The target is a (2Fe-2S) ferredoxin domain-containing protein from Acidobacteriota.

Target sequence: MTRPEKLVAHILVCAHKTCLRQGARDVAKELKQCLRENDLKRRVMLTAVDCLDQCGDGPLAVVYPDGVWYGDLEVEDARRIVEEHIIEGRVVRNRVLCMMRKEDVE

Starting minibinder sequence: MSFSDYDSKEGQVLLHLKIEFKSVAELYKEDNPEDAEEFKEMADLFSSGDPREAVKKVQEFLEKFQPPGDEFIEIMLKEMRAIAKNYLENS

Every structure here is a model, and every verdict on binding is a prediction drawn from the modeled interface rather than a measurement.

The first design carries I19E and is predicted to be strongly deleterious. In the starting binder, Ile19 sits on helix 1 and packs against the target's Leu52, Tyr64 and Trp69. With glutamate there, the complex cannot be modeled reliably. Burying a carboxylate among these hydrophobic side chains probably costs too much, and the starting sequence remains the parent.

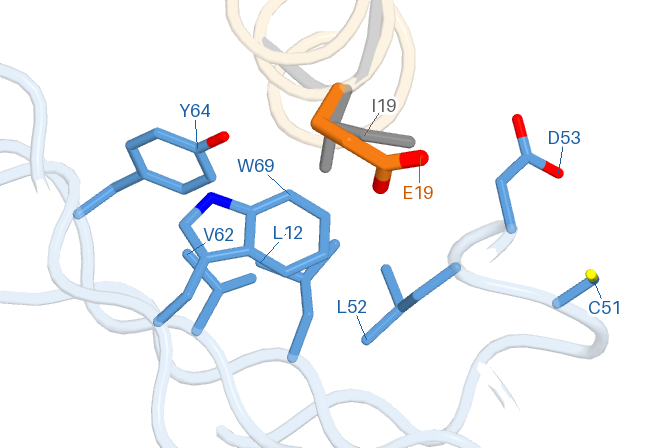
I19E overlaid on the parent's pose near target Leu52, Tyr64 and Trp69, with the old side chain in gray, the new one in orange and target residues in blue. Each close-up shows one of several predicted models, with close polar atoms joined by dashes; the text goes by what most predictions agree on, which may be fewer bonds.

M1S, at the binder's N-terminus, comes out ahead in the prediction. Met1 only grazes target Asp53, and serine makes no lasting contact, so the contacts do not explain the gain. This design becomes the parent.

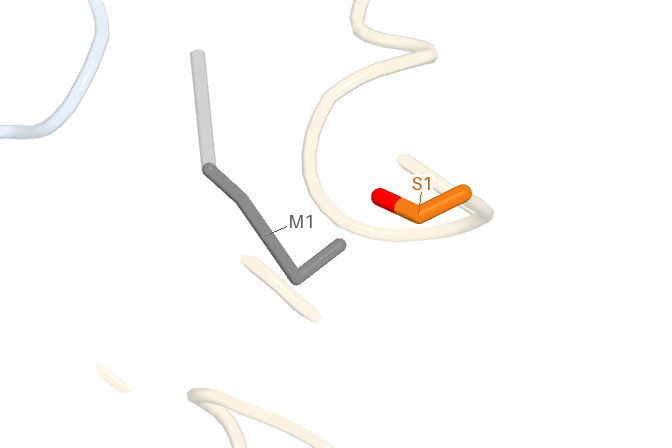
M1S, with the old binder overlaid on the new pose and no target residue near enough to draw.

Combining K18H, E20I and L27Y on helix 1 is computed to be highly unfavorable. The parent's Lys18 forms a salt bridge with target Asp53, its Glu20 lies against target Tyr64, and its Leu27 packs on target His10 and Met45. No dependable binding mode emerges for the variant. Losing the charge pair or crowding position 27 could each do harm, but their effects cannot be separated here.

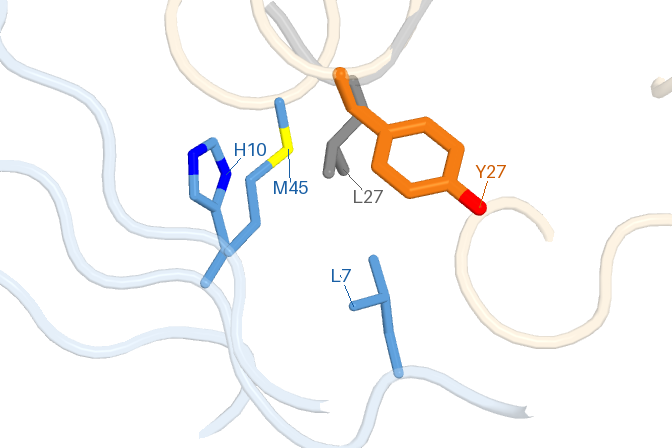
L27Y overlaid on the parent's pose, beside target Leu7, His10 and Met45.

With K9R, the design is expected to be a much stronger binder. Lys9, on helix 1, has no steady partner, whereas arginine forms salt bridges with target Glu103 and Asp104 and packs against target Arg101 despite their like charges. Its longer reach and broad guanidinium group probably engage the acidic pair in a way lysine cannot.

Helix 4 gains contacts too: Glu79 meets target Pro65, Ala82 meets target Val105, and Asn86 hydrogen-bonds to the backbone of target Glu103. Although binder His16 loses its packing on target Cys98, the interface now extends along the target's C-terminal segment. K9R is carried forward.

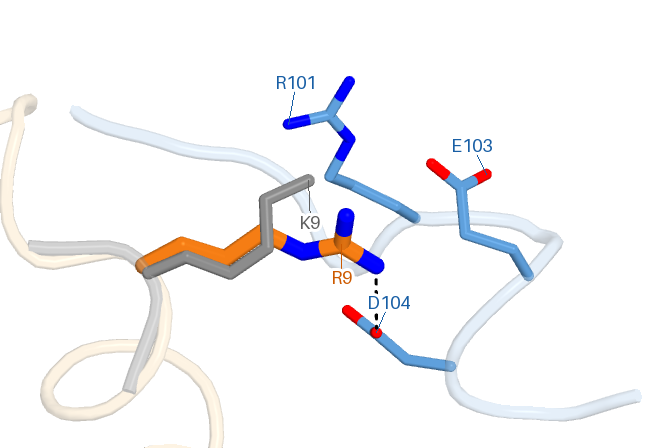
K9R with target Arg101, Glu103 and Asp104.

The next design, with L15P, S23V and Y28W, falls far behind in the prediction. In the parent's helix 1, Leu15 packs on target Trp69, Ser23 hydrogen-bonds to target His10 and touches target Leu12, and Tyr28 has no stable contact. The variant's placement is uncertain. Proline tends to break helices and valine has no hydroxyl to offer the histidine, so either may contribute.

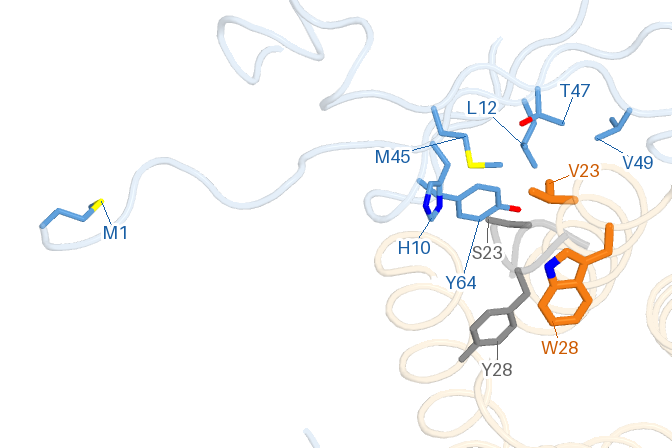
S23V and Y28W, with target residues including His10, Leu12 and Met45.

L27F on its own is predicted to be strongly deleterious. Leucine's packing against target His10 and Met45 gives way to a model with no trustworthy arrangement of the two chains. Both side chains are hydrophobic, so shape is the likely problem: a rigid ring may not fit where a branched aliphatic group does.

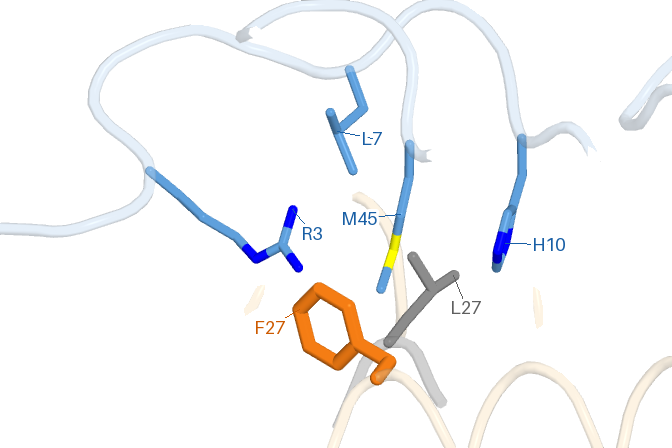
L27F near target Arg3, Leu7, His10 and Met45.

Together, Q12L, L27W and A82T are expected to give a much weaker binder. The parent's Gln12, on helix 1, just brushes target Cys98, and its Ala82, on helix 4, rests on target Val105. The variant cannot be positioned with confidence. Another ring in place of Leu27, against target His10 and Met45, fits the pattern of L27F, though the other mutations may add to the loss.

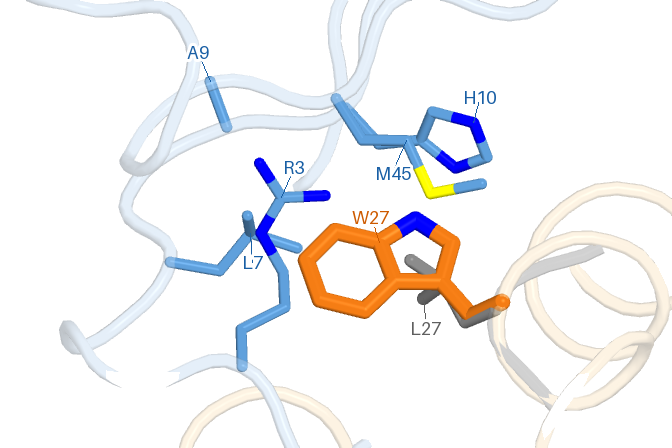
L27W overlaid on the parent's pose, near target Leu7, His10 and Met45.

Shortening an acidic side chain on helix 1 with E20D is computed to be unfavorable. Like glutamate, aspartate packs on target Tyr64, and it adds hydrogen bonds to that residue. Elsewhere, however, binder Tyr6 loses target Leu97 and Cys98, and binder Arg9 stops packing on target Arg101. The shorter side chain may shift the helix, buying local hydrogen bonds at the expense of packing farther away.

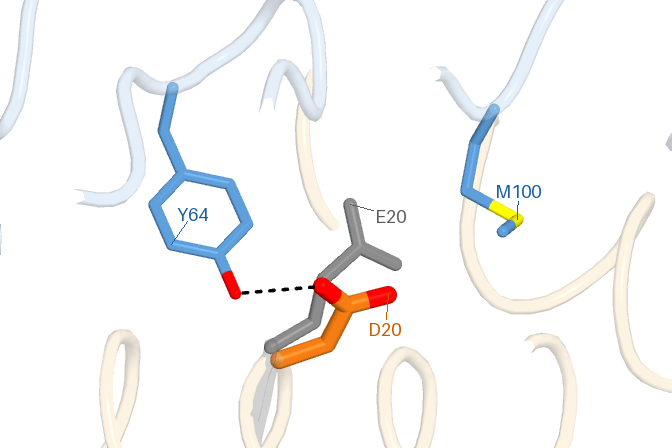
E20D with target Tyr64 and Met100.

L15Y comes out far behind the parent in the prediction. Leu15 lies against target Trp69, and with tyrosine the model finds no convincing way to seat the binder. Two aromatic rings can pack well, but there is probably too little room here for a second one.

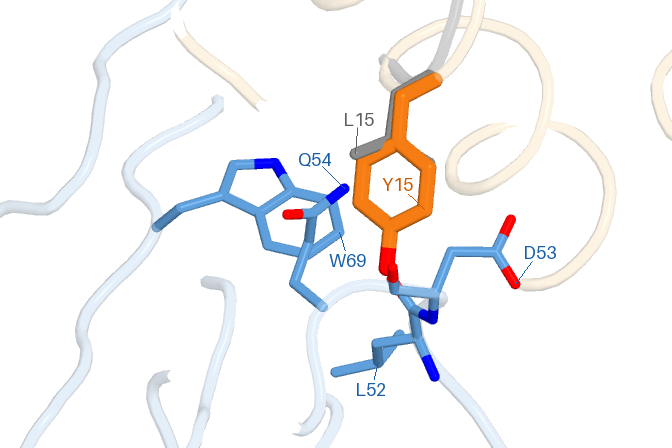
L15Y overlaid on the parent's pose, beside target Leu52, Asp53, Gln54 and Trp69.

For R9M, the computed effect is highly unfavorable. Methionine keeps none of arginine's contacts, including the salt bridges to target Glu103 and Asp104. On helix 4, Glu79 also loses target Pro65, while Ala82 and Ile83 lose target Val105. This largely undoes what K9R brought, suggesting that arginine helps hold the target's C-terminal segment against the binder and that a long neutral chain cannot substitute.

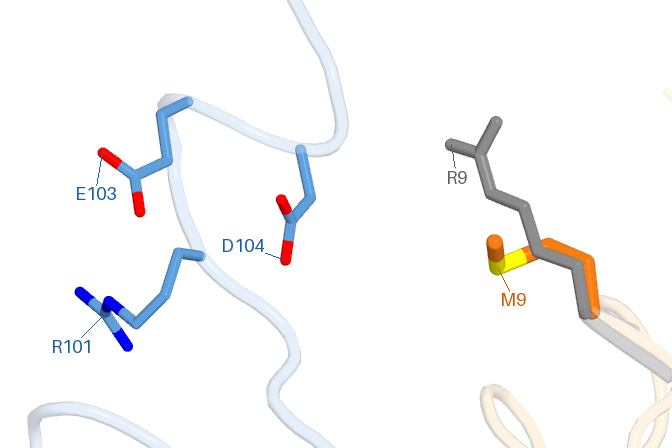
R9M with target Arg101, Glu103 and Asp104.

A design bearing L15M, D31E and N32I is expected to bind much more weakly. Met15 keeps leucine's contact with target Trp69 and also touches target Gln54. At the end of helix 1, Glu31 trades aspartate's hydrogen bond and packing with target Thr2 for a salt bridge with target Arg3, while loop position 32 has no steady partner before or after. Meanwhile, binder Tyr6 loses target Leu97 and Cys98, and binder Ile83 loses target Met100. Those losses may outweigh the new contacts, but no single mutation can be blamed.

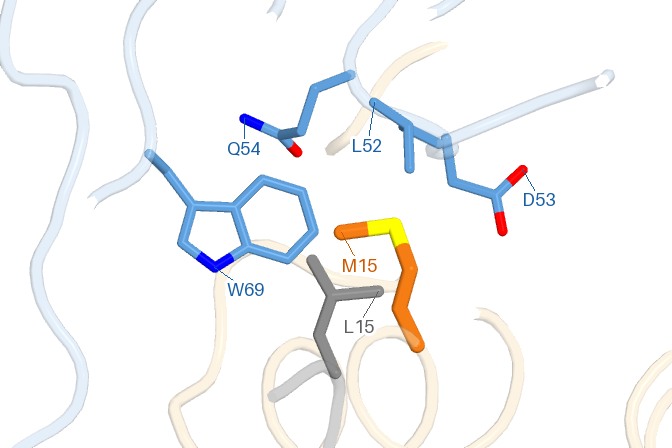
L15M beside target Leu52, Asp53, Gln54 and Trp69.

F72Y adds one hydroxyl on helix 4 and is predicted to be severely deleterious. Phe72 nestles among the target's Leu7, Val8, Ala9, His10, Tyr64 and Pro65. The tyrosine variant yields no reliable complex, probably because so enclosed a site offers the hydroxyl neither space nor a suitable partner.

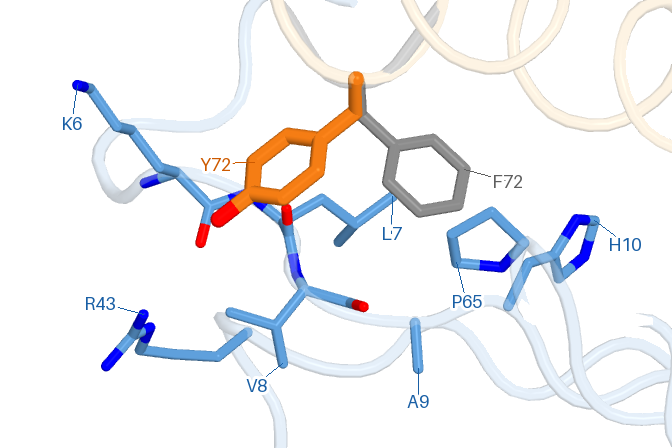
F72Y overlaid on the parent's pose, among target residues including Leu7, Val8, Ala9, His10 and Pro65.

The A82R design comes out behind in the prediction. Alanine packs on target Val105, whereas arginine only skims target Arg101. Binder Arg9 loses its own contact with Arg101, and binder Glu79 leaves target Pro65. A long, charged side chain seems a poor replacement for a methyl group resting on valine.

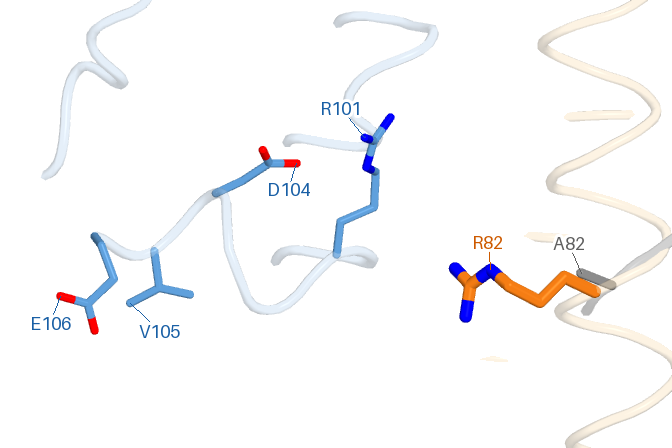
A82R near target Arg101, Asp104, Val105 and Glu106.

A82K is computed to be unfavorable. Lysine gives up the contact with target Val105 and finds no stable alternative, despite the acidic target residues nearby. Binder Tyr6 also loses target Cys98, and binder Glu79 again loses target Pro65. Both basic substitutions suggest that close nonpolar packing matters more here than added charge.

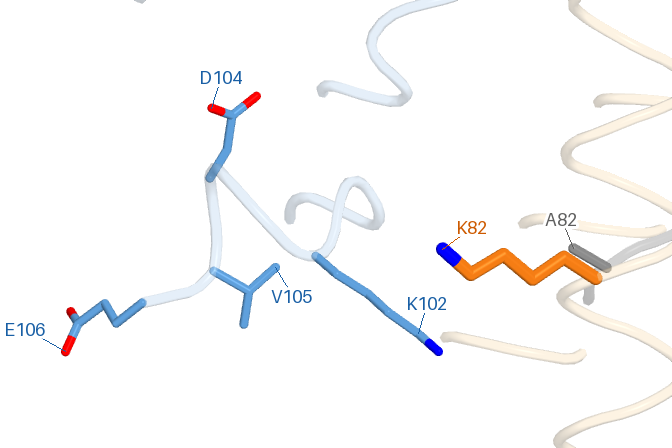
A82K near target Lys102, Asp104, Val105 and Glu106.

In the binder's N-terminal loop, S4K is predicted to be neutral. Serine makes only glancing contact with target Gln54 and Asp57, and lysine makes none that persists. A salt bridge appears elsewhere, between binder Asp70 and target Arg3, without a net benefit. The parent keeps Ser4.

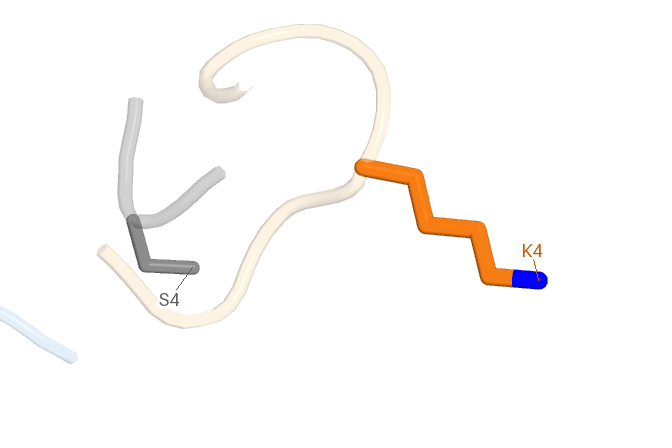
S4K, with the old binder overlaid on the new pose and no target residue within drawing range.

Introducing K22M, S23W and E79W is expected to weaken binding greatly. In the parent, Lys22 on helix 1 hydrogen-bonds to the backbone of target Cys51, Ser23 contacts target His10 and Leu12, and Glu79 packs on target Pro65 and Val105. The variant's binding mode is unresolved. Tryptophan in the space of a small serine is a plausible cause, though it is not tested alone.

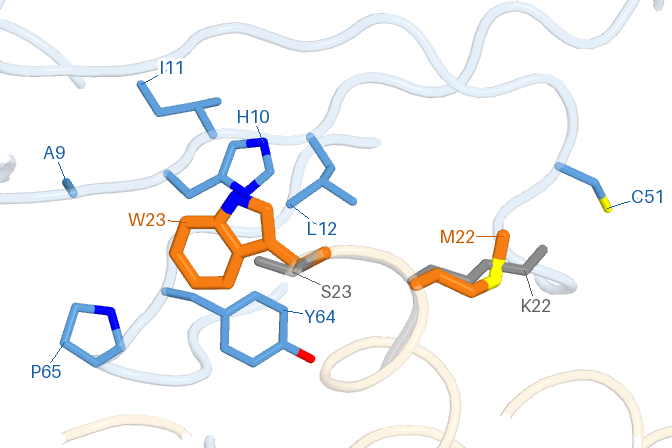
S23W and K22M overlaid on the parent's pose, with target residues including His10, Leu12, Cys51 and Tyr64.

The combination of I19A, K22I and E79N is predicted to be beneficial. Ala19 retains target Tyr64 and Trp69 but no longer reaches target Leu52. Ile22 exchanges lysine's hydrogen bond to the target Cys51 backbone for hydrophobic packing on target Val49, and Asn79 keeps target Val105 while releasing Pro65.

Elsewhere, binder His16 gains a hydrogen bond to target Tyr64, Lys18 packs on target Asp53, and Ile83 reaches target Asp104. A smaller residue at position 19 may let helix 1 settle more snugly, but the credit belongs to the set. All three mutations pass into the new parent.

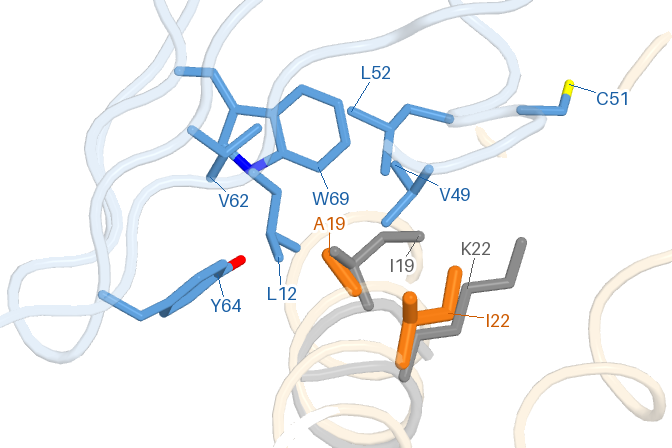
I19A and K22I with target residues including Val49, Cys51, Leu52, Tyr64 and Trp69.

On this parent, L15E is computed to be strongly unfavorable. Leu15 packs on target Gln54 and Trp69, and the glutamate variant cannot be placed with any certainty. It probably sacrifices hydrophobic contact while bringing a negative charge close to target Asp53. Leucine stays.

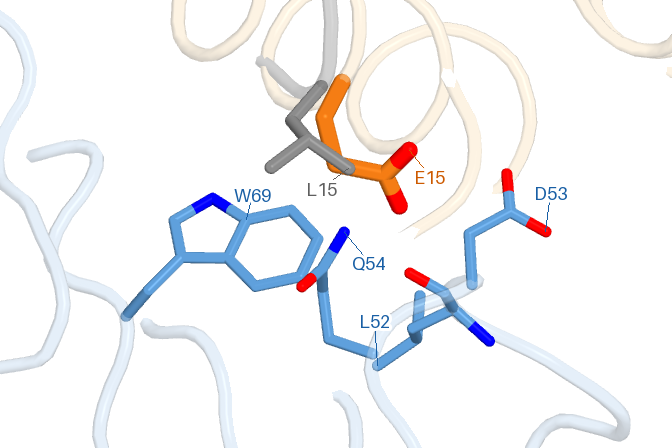
L15E overlaid on the parent's pose, near target Leu52, Asp53, Gln54 and Trp69.

The best design overall carries M1S, K9R, I19A, K22I and E79N. Its interface is modeled with confidence, and it is expected to be a much stronger binder than the starting design.

Final sequence: SSFSDYDSREGQVLLHLKAEFISVAELYKEDNPEDAEEFKEMADLFSSGDPREAVKKVQEFLEKFQPPGDEFIEIMLKNMRAIAKNYLENS

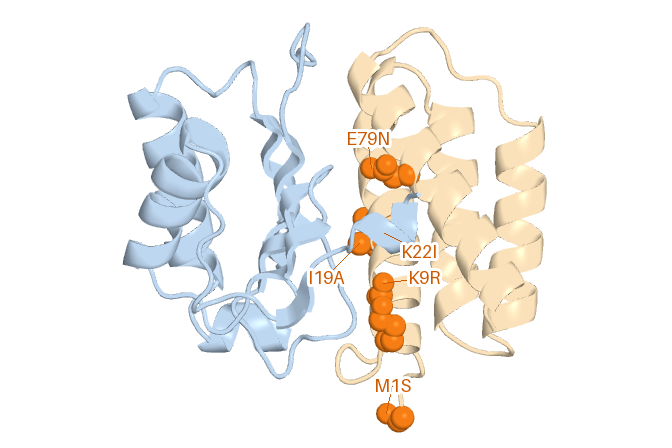
The whole final complex, with the target in pale blue, the binder in pale orange and side chains that differ from the start as orange spheres.

Against this target, the predictions favor closely fitted nonpolar side chains on binder helices 1 and 4. Leu15 belongs against target Trp69, Leu27 against target His10 and Met45, and Phe72 between the target's Leu7–His10 stretch and its Tyr64 and Pro65. Alanine suits position 82, facing target Val105. Ala19 against target Tyr64 and Trp69, and Ile22 against target Val49, are favored as a set with Asn79.

Among polar residues, the clearest predicted preference is arginine at binder position 9, which pairs with target Asp104 in the final model. Glutamate is preferred to aspartate at position 20. The model also retains binder His16 bonded to target Tyr64 and Trp69, Lys18 paired with target Asp53, and Ser23 bonded to target His10, although none is tested in isolation.

The predictions argue against acids at binder positions 15 and 19, aromatic rings at 15 and 27, a hydroxyl on the ring at 72, and long basic side chains at 82. They also give little reason to add a local hydrogen bond or salt bridge if packing elsewhere, such as binder Tyr6 on target Leu97 and Cys98, is lost in exchange.